Biochemist: The target is a DUF4825 domain-containing protein from Cytobacillus: MLSRKNFFILLLPFFLLFGCQGAEEEELFRYKGAYIGDNSAVGNILNETADSIDYFELKTEQEPYGLEVFYHEVNDGEALMKKQATVLFSLVRNVEWISFHVNGSETKVTRDEVNNWYEKDIAGVGSQKELEQLINSWN

The starting antibody Fv is: VH: QVQLVQSGAEVKKPGASVKVSCKAFGYTFTRNFMHWVRQAPGQGLEWVGWIGPYSGNTNYAQKFQGRVTMTRDTSISTAYMELSRLRSDDTAVYYCARELFTPEAMEIWGQGTMVTVSS VL: DIQMTQSPSSVSASVGDRVTIACRASESIGNLLNWYQQRPGKAPQLLIYAASKLHSGVPSRFSGSGSGTDFTLTINSLQPEDFATYYCQQSNSMPETFGGGTKLEIK

Structure prediction before any mutation:
Amino acid sequence: MLSRKNFFILLLPFFLLFGCQGAEEEELFRYKGAYIGDNSAVGNILNETADSIDYFELKTEQEPYGLEVFYHEVNDGEALMKKQATVLFSLVRNVEWISFHVNGSETKVTRDEVNNWYEKDIAGVGSQKELEQLINSWN
Amino acid sequence: QVQLVQSGAEVKKPGASVKVSCKAFGYTFTRNFMHWVRQAPGQGLEWVGWIGPYSGNTNYAQKFQGRVTMTRDTSISTAYMELSRLRSDDTAVYYCARELFTPEAMEIWGQGTMVTVSS
Amino acid sequence: DIQMTQSPSSVSASVGDRVTIACRASESIGNLLNWYQQRPGKAPQLLIYAASKLHSGVPSRFSGSGSGTDFTLTINSLQPEDFATYYCQQSNSMPETFGGGTKLEIK
């Protein structure tokens, strides 16, 4: 048995069993309506869409609300940032900006900028399938 | 004008269920989350949960998980809260409240529905 | 769950007085704190959101301040219609939670 002790890491590459990466992403919509101030919900979204999160900080002391995300070393930081921004702005309420810290560089994106990528308000997604369509539309 | 109108008072016995309705007027019903809050006589406010208007997704306070069901019918701009296995300490006024876009403050409140649970 | 503690639980004051009501969160909630007024026999009404922003139609004698864990509602120059119960409420995380309320009574 690969085990349940290490399964959560080892099973992430396993496509069709429990803890597989695809299955976790298929359930992301369960976080729809999450609050920007909710460390647990935001952290779960981040960790379920990336393996390389070092830490994050919620910035809710004053509007506009946002968060900063810090990553360990990543191969394709741009693709990761675009995916995480898409998921966060689709699922999390009242977040207006995200700052991504990758390999010593900071890239800040806003809700308006991400909505412009898709030419619509992506907070309007109403299902897991709609969310997956947005995520998968990147080239 | 924006308005939430709730169903009338209910008297129930322990063990029964109650379903309270909340009809929305004057805005696009699916644009704002709907909250339910209750207030026992002489007591403070207690959050029950919310329903996402477009998707129908819900979130309930743990205390009510397994006994509460929130639904909505978008064709008639109406939200519902059903509470099952009623007991005397469920006696309260139940309010629906429309959420402000940001933050998640409860901007517009229904008039309240008194639910009395007595033997 | 985030516990919200209000003080005082009641206060007796006269028309024209200045009243301050405190609200403390059990952990940091940023500025995601809202204030409600409830007159006897009525539904609550939103007064202030995001700690300090007055909701539309709320008189300027109401103000809110604070961030993190400590918040204050201030009513300057009380009017007869201000005698009510006031609730704070956090919207930082679910479940949303209310303070126990502060009843403001006429002296």

All structures and effects on binding here are computed, not measured.

With each chain numbered sequentially, what does heavy-chain Phe33Asp do?

Structural biologist: Phe33, in CDR-H1, rests against target Gly33 and Arg93. The variant scores far below the start, which remains our template. No reliable binding pose emerges, suggesting that a negative charge near Arg93 cannot replace the ring's packing.

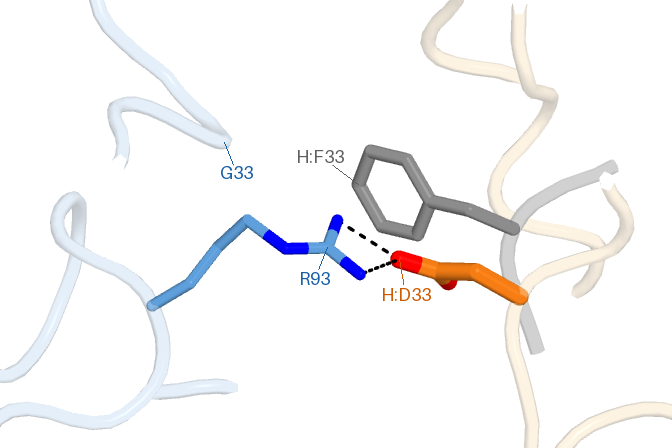
Heavy-chain Phe33Asp beside target Gly33 and Arg93, with the old side chain gray, the new one orange and target residues blue. Dashes in these pictures mark polar contacts in a single prediction; the description keeps to bonds found in a majority of the models.

Biochemist: And light-chain Lys53Tyr, in CDR-L2?

Structural biologist: Lys53 forms a salt bridge with target Glu63. Predicted binding is much weaker. The antibody cannot be placed with confidence, probably because neutral tyrosine loses that charge pairing.

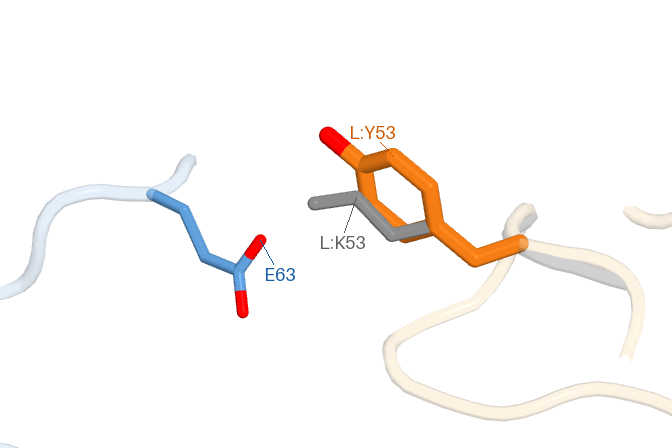
Light-chain Lys53Tyr near target Glu63, overlaid on the template's pose.

Biochemist: What about heavy-chain Phe33Tyr?

Structural biologist: This adds a hydroxyl to the ring lying against target Gly33 and Arg93. It scores far above the start and becomes the template. Tyrosine keeps both contacts, and heavy-chain Tyr54 gains one with target Gly124. An aromatic ring seems to suit this spot, though the contacts hardly explain so large a gain.

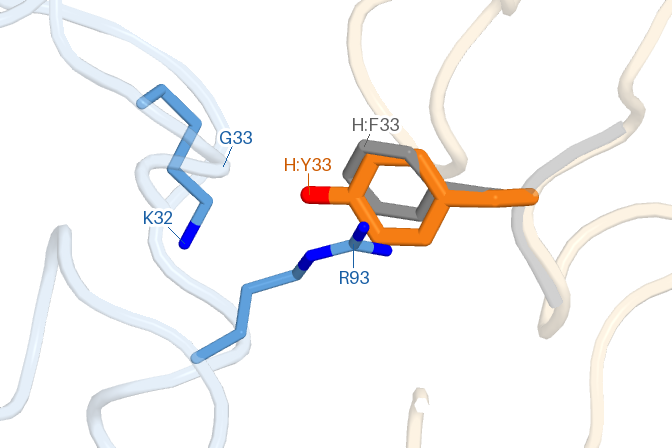
Heavy-chain Phe33Tyr with target Lys32, Gly33 and Arg93.

Biochemist: How does heavy-chain Ser55Asn fare?

Structural biologist: Ser55, in CDR-H2, touches target Phe29 and Gly126. The score is essentially unchanged, so serine stays. Asparagine hydrogen-bonds to the Gly126 backbone, while neighboring Tyr54 reaches target Lys32 and Ala123, perhaps offsetting the lost packing.

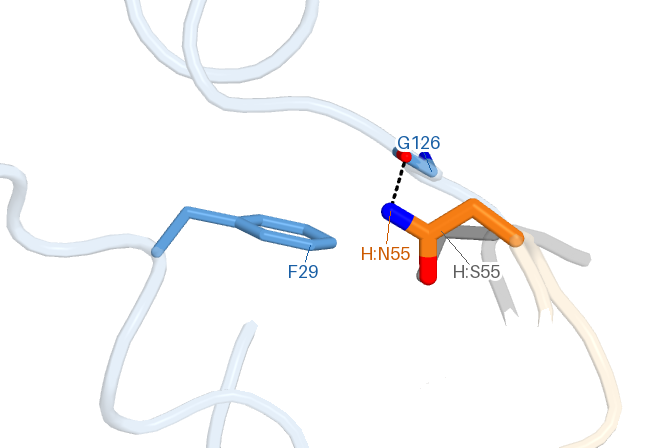
Heavy-chain Ser55Asn with target Phe29 and Gly126.

Biochemist: What of light-chain Leu32Asp with Ser91Asp?

Structural biologist: Leu32, in CDR-L1, sits against target Thr60 and Tyr65; Ser91, in CDR-L3, grazes target Tyr35. The pair is predicted to be very harmful. The pose becomes uncertain, plausibly because burying carboxylates against uncharged residues is costly.

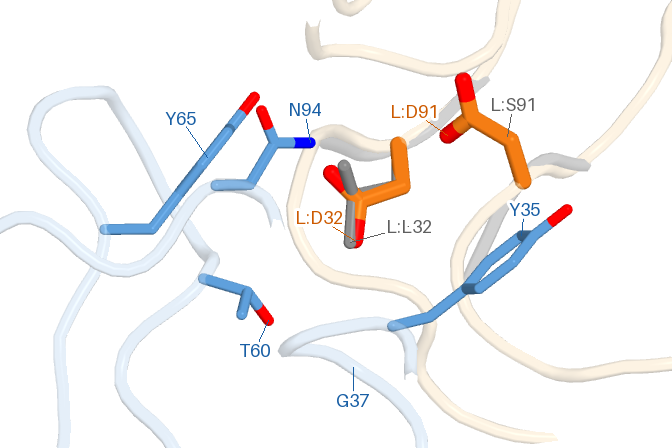
Light-chain Leu32Asp and Ser91Asp on the template's pose, near target Tyr35, Thr60 and Tyr65.

Biochemist: And light-chain Leu32Asp with Met94Asp?

Structural biologist: That changes the same leucine and a CDR-L3 methionine contacting target Tyr35. This variant is far inferior by the score. It has no dependable pose; stripping out two hydrophobic contacts is a likely cause, though their shares are unknown.

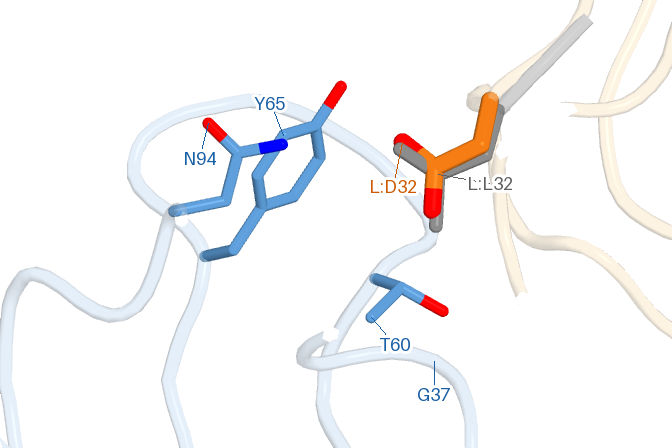
Light-chain Leu32Asp on the template's pose, near target Thr60 and Tyr65.

Biochemist: What happens with light-chain Ser93Thr?

Structural biologist: Ser93, in CDR-L3, lies against target Asp38. The mutation is predicted to be harmless but offers no gain and is not kept. Threonine only brushes target Tyr35, Gly37 and Asp38, so serine's contact may contribute little.

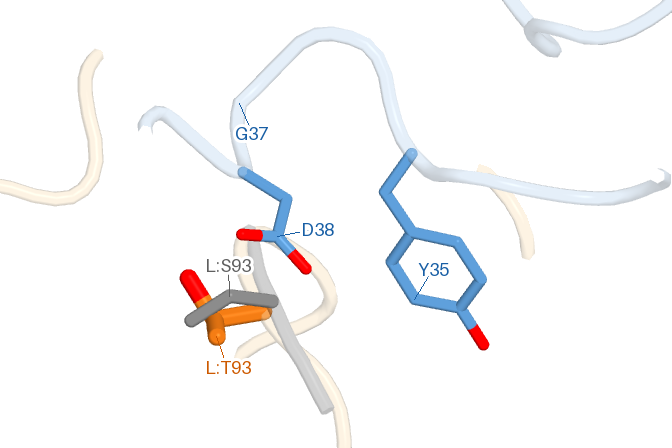
Light-chain Ser93Thr with target Tyr35, Gly37 and Asp38.

Biochemist: How about light-chain Gly30Ser with Ser91Asp?

Structural biologist: Gly30, in CDR-L1, scarcely meets target Thr60 and Glu61, and Ser91 skims target Tyr35. Predicted binding is far weaker. No convincing pose remains, so these small residues may occupy places with little tolerance for bulk or charge.

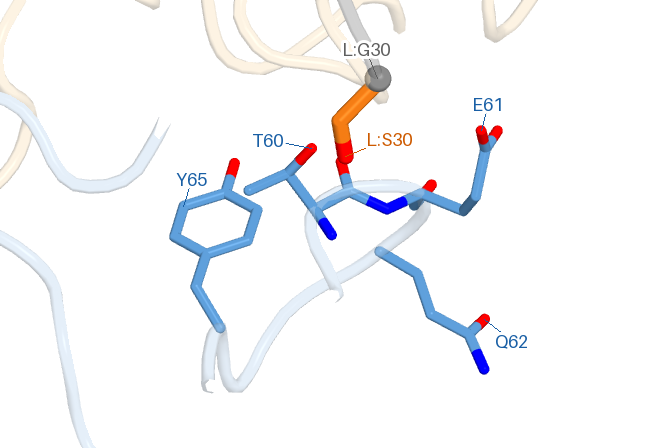
Light-chain Gly30Ser on the template's pose, near target Thr60 and Glu61.

Biochemist: What do heavy-chain Glu104Leu and light-chain Ser93Met do together?

Structural biologist: Glu104, in CDR-H3, pairs with target Arg93 in the starting design, but in the template it only grazes target Asn94. Ser93 contacts target Asp38. The variant scores above the template and replaces it. Leucine nestles against target Tyr35, Arg93 and Asn94, while methionine keeps the Asp38 contact. Exchanging an underused charge for nonpolar packing may help, but neither mutation is isolated.

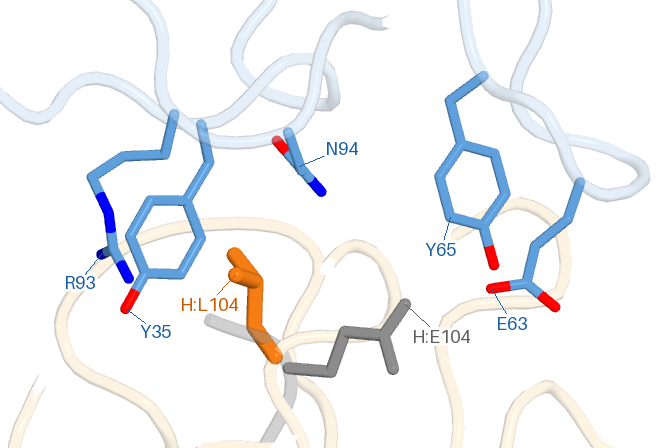
Heavy-chain Glu104Leu with target Tyr35, Arg93 and Asn94.

Biochemist: And heavy-chain Phe101Tyr with Thr102Pro, also in CDR-H3?

Structural biologist: Phe101 lightly touches target Arg93 and Glu96. Thr102 hydrogen-bonds to target Glu63, contacts Tyr65 and Glu96, and bonds through its backbone to Asn94. The pair is predicted to be helpful, and both enter the template.

Tyr101 lies against target Asn94 and Glu96, hydrogen-bonding to the former's backbone and to the latter. Pro102 meets target Glu63 and Tyr65 and retains the backbone bond. The new hydroxyl and a stiffer loop may outweigh two lost contacts: heavy-chain Tyr54 with target Gly124, and heavy-chain Asn57 with target Lys32.

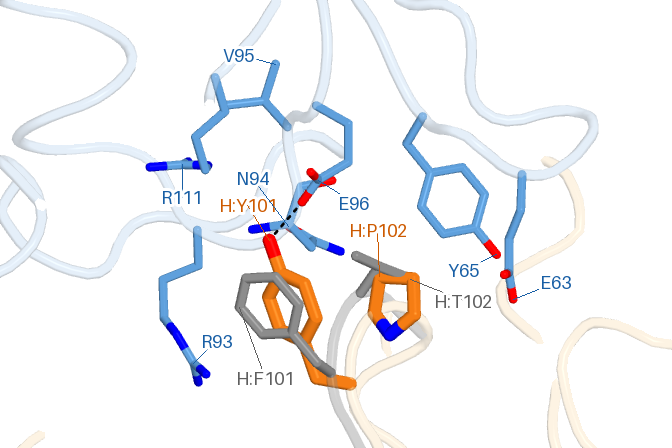
Heavy-chain Phe101Tyr and Thr102Pro with target Glu63, Tyr65, Asn94 and Glu96.

Biochemist: What about light-chain Asn31Trp with Glu96Met?

Structural biologist: Asn31, in CDR-L1, hydrogen-bonds to target Tyr65 and the backbones of Thr60 and Glu61. Light-chain Glu96, in CDR-L3, bonds to target Tyr35. The variant scores far below the template. Its pose is unresolved, and these largely nonpolar replacements probably cannot sustain that polar network.

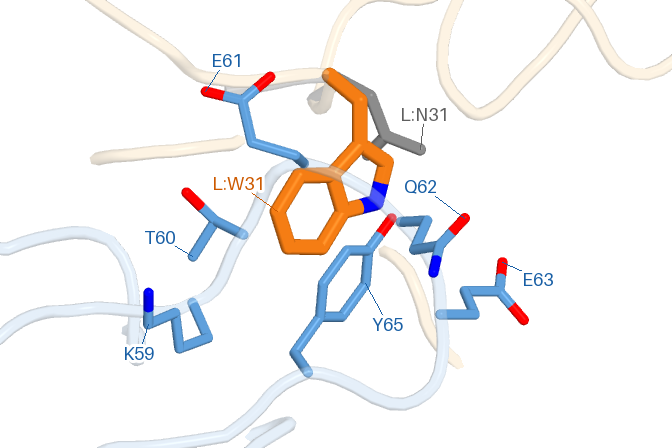
Light-chain Asn31Trp on the template's pose, near target Thr60, Glu61 and Tyr65.

Biochemist: And heavy-chain Glu99Gln with light-chain Asn31Lys?

Structural biologist: Glu99, in CDR-H3, forms a salt bridge with target Arg93, and Asn31 makes the bonds just described. Predicted binding is much weaker. The antibody docks differently, with Gln99 bonding to target Asn39 and the Lys31 backbone to target Glu26. Disturbing two polar anchors at once likely undermines the original pose.

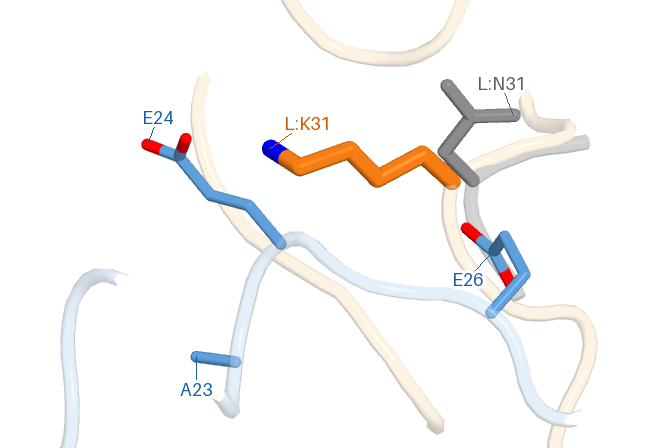
Light-chain Asn31Lys near target Ala23, Glu24 and Glu26, with the template overlaid on the new pose.

Biochemist: How does light-chain Ala50Met with Asn92Arg compare?

Structural biologist: Ala50, in CDR-L2, just reaches target Glu63 and Tyr65. Asn92, in CDR-L3, rests on target Gly37 and bonds twice to its backbone. The variant is inferior by the score. Methionine presses against Glu63 and Tyr65, and some heavy-chain contacts appear, but heavy-chain Pro102 loses Glu63. Arginine stays on Gly37 without the backbone-to-backbone bond. Either crowding or that missing bond could be responsible.

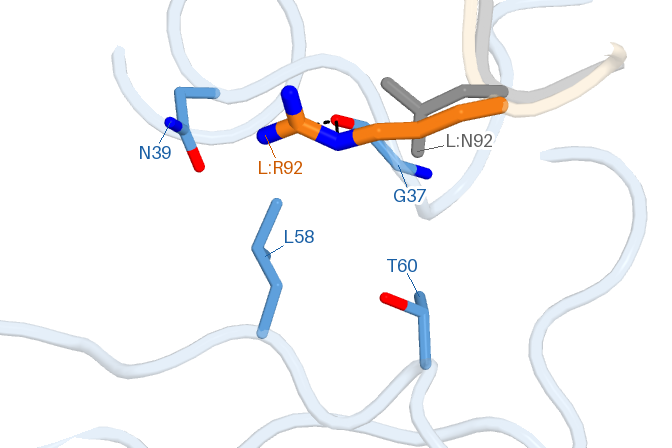
Light-chain Asn92Arg with target Gly37, Asn39, Leu58 and Thr60.

Biochemist: What of heavy-chain Trp50Thr with light-chain Asn92Ser?

Structural biologist: Trp50, in CDR-H2, covers target Gly33, Tyr35 and Arg93 and hydrogen-bonds to Tyr35; Asn92 holds target Gly37. The variant scores about level with the template and is not adopted. Threonine makes no lasting contact, serine preserves the backbone-to-backbone bond, and heavy-chain Asn57 regains target Lys32. The contacts do not explain why losing so large a ring is tolerated.

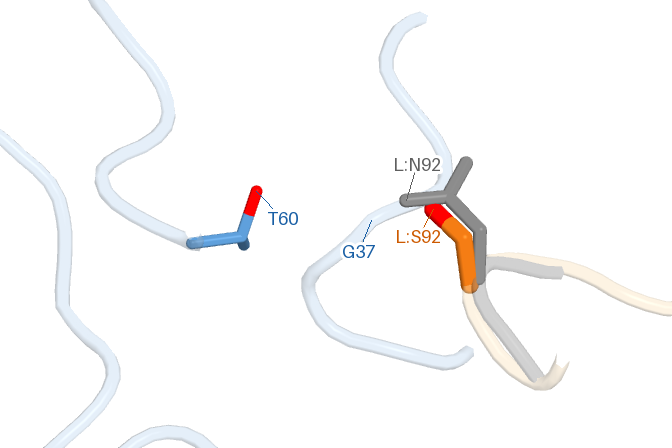
Light-chain Asn92Ser with target Gly37 and Thr60.

Biochemist: What does heavy-chain Pro102Asn do?

Structural biologist: Pro102 touches target Glu63 and Tyr65, with a backbone bond to Asn94. The mutation is predicted to be harmful. Asparagine contacts Tyr65 and Asn94 but loses Glu63 and that bond. Gains elsewhere, including a bond from heavy-chain Tyr101 to target Arg111, do not compensate. Proline may hold the loop in a more suitable shape.

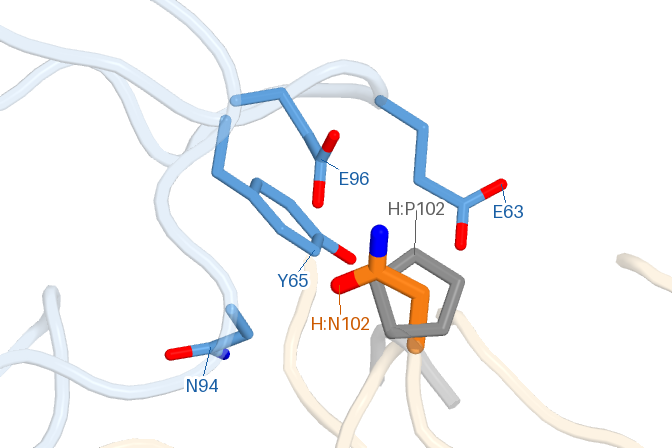
Heavy-chain Pro102Asn with target Glu63, Tyr65, Asn94 and Glu96.

Biochemist: And light-chain Gly30Ser alone?

Structural biologist: Gly30 still only skims target Thr60 and Glu61. Predicted binding is weaker. Serine hydrogen-bonds to Thr60, but light-chain Asn31 loses its backbone bond there and its packing against target Tyr65, and light-chain Leu32 leaves Thr60. Glycine probably lets the loop seat closely. The larger drop alongside Ser91Asp suggests that aspartate adds its own penalty, although the templates differ.

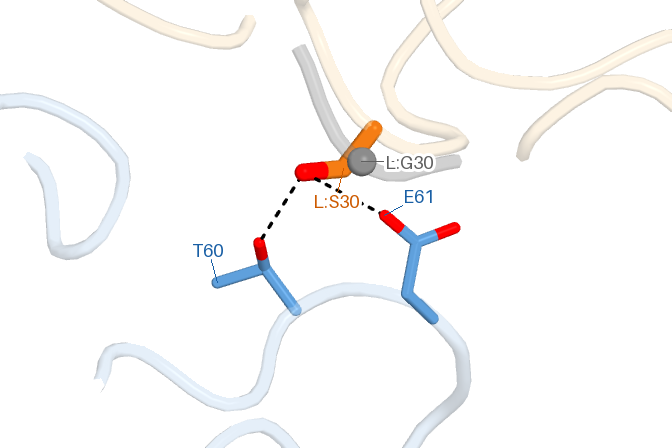
Light-chain Gly30Ser with target Thr60 and Glu61.

Biochemist: Which design ranks highest overall?

Structural biologist: The one carrying heavy-chain Phe33Tyr, Phe101Tyr, Thr102Pro and Glu104Leu, plus light-chain Ser93Met. It scores far above the start, with a confidently predicted interface: VH: QVQLVQSGAEVKKPGASVKVSCKAFGYTFTRNYMHWVRQAPGQGLEWVGWIGPYSGNTNYAQKFQGRVTMTRDTSISTAYMELSRLRSDDTAVYYCARELYPPLAMEIWGQGTMVTVSS VL: DIQMTQSPSSVSASVGDRVTIACRASESIGNLLNWYQQRPGKAPQLLIYAASKLHSGVPSRFSGSGSGTDFTLTINSLQPEDFATYYCQQSNMMPETFGGGTKLEIK

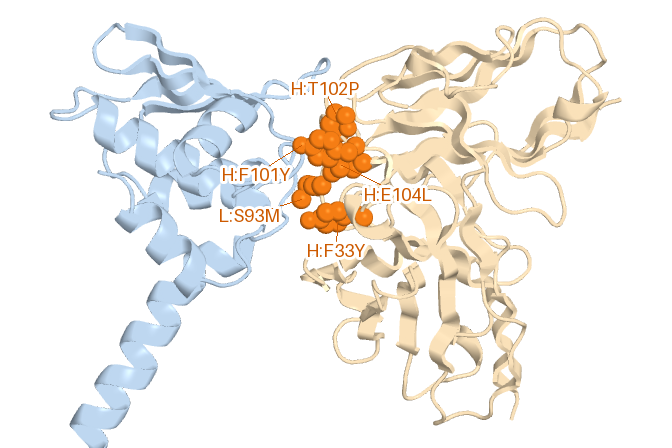
The final complex, with the target pale blue, the antibody pale orange and side chains that differ from the start as orange spheres.

Biochemist: So what does this target want from a binder?

Structural biologist: On the heavy chain, the predictions favor tyrosine at 33 against target Arg93, with the antibody's Glu99 supplying a countercharge. They also favor heavy-chain Tyr101 bonding to target Asn94 and Glu96, proline at 102 against target Glu63 and Tyr65, and leucine at 104 beside target Tyr35.

On the light chain, they favor lysine at 53 opposite target Glu63, and glycine, asparagine and leucine at 30 to 32 along target Thr60, Glu61 and Tyr65. Light-chain Met94 and Glu96 give target Tyr35 nonpolar packing and a hydrogen bond, while the backbone at 92 pairs with target Gly37. Evidence is clearest for heavy-chain 33 and 102 and light-chain 30 and 53; the rest comes from paired mutations.

The predictions argue against aspartate at the packing sites or light-chain 91, against removing either salt bridge, and against added bulk at light-chain 30 or 31, where a new contact can cost its neighbors theirs.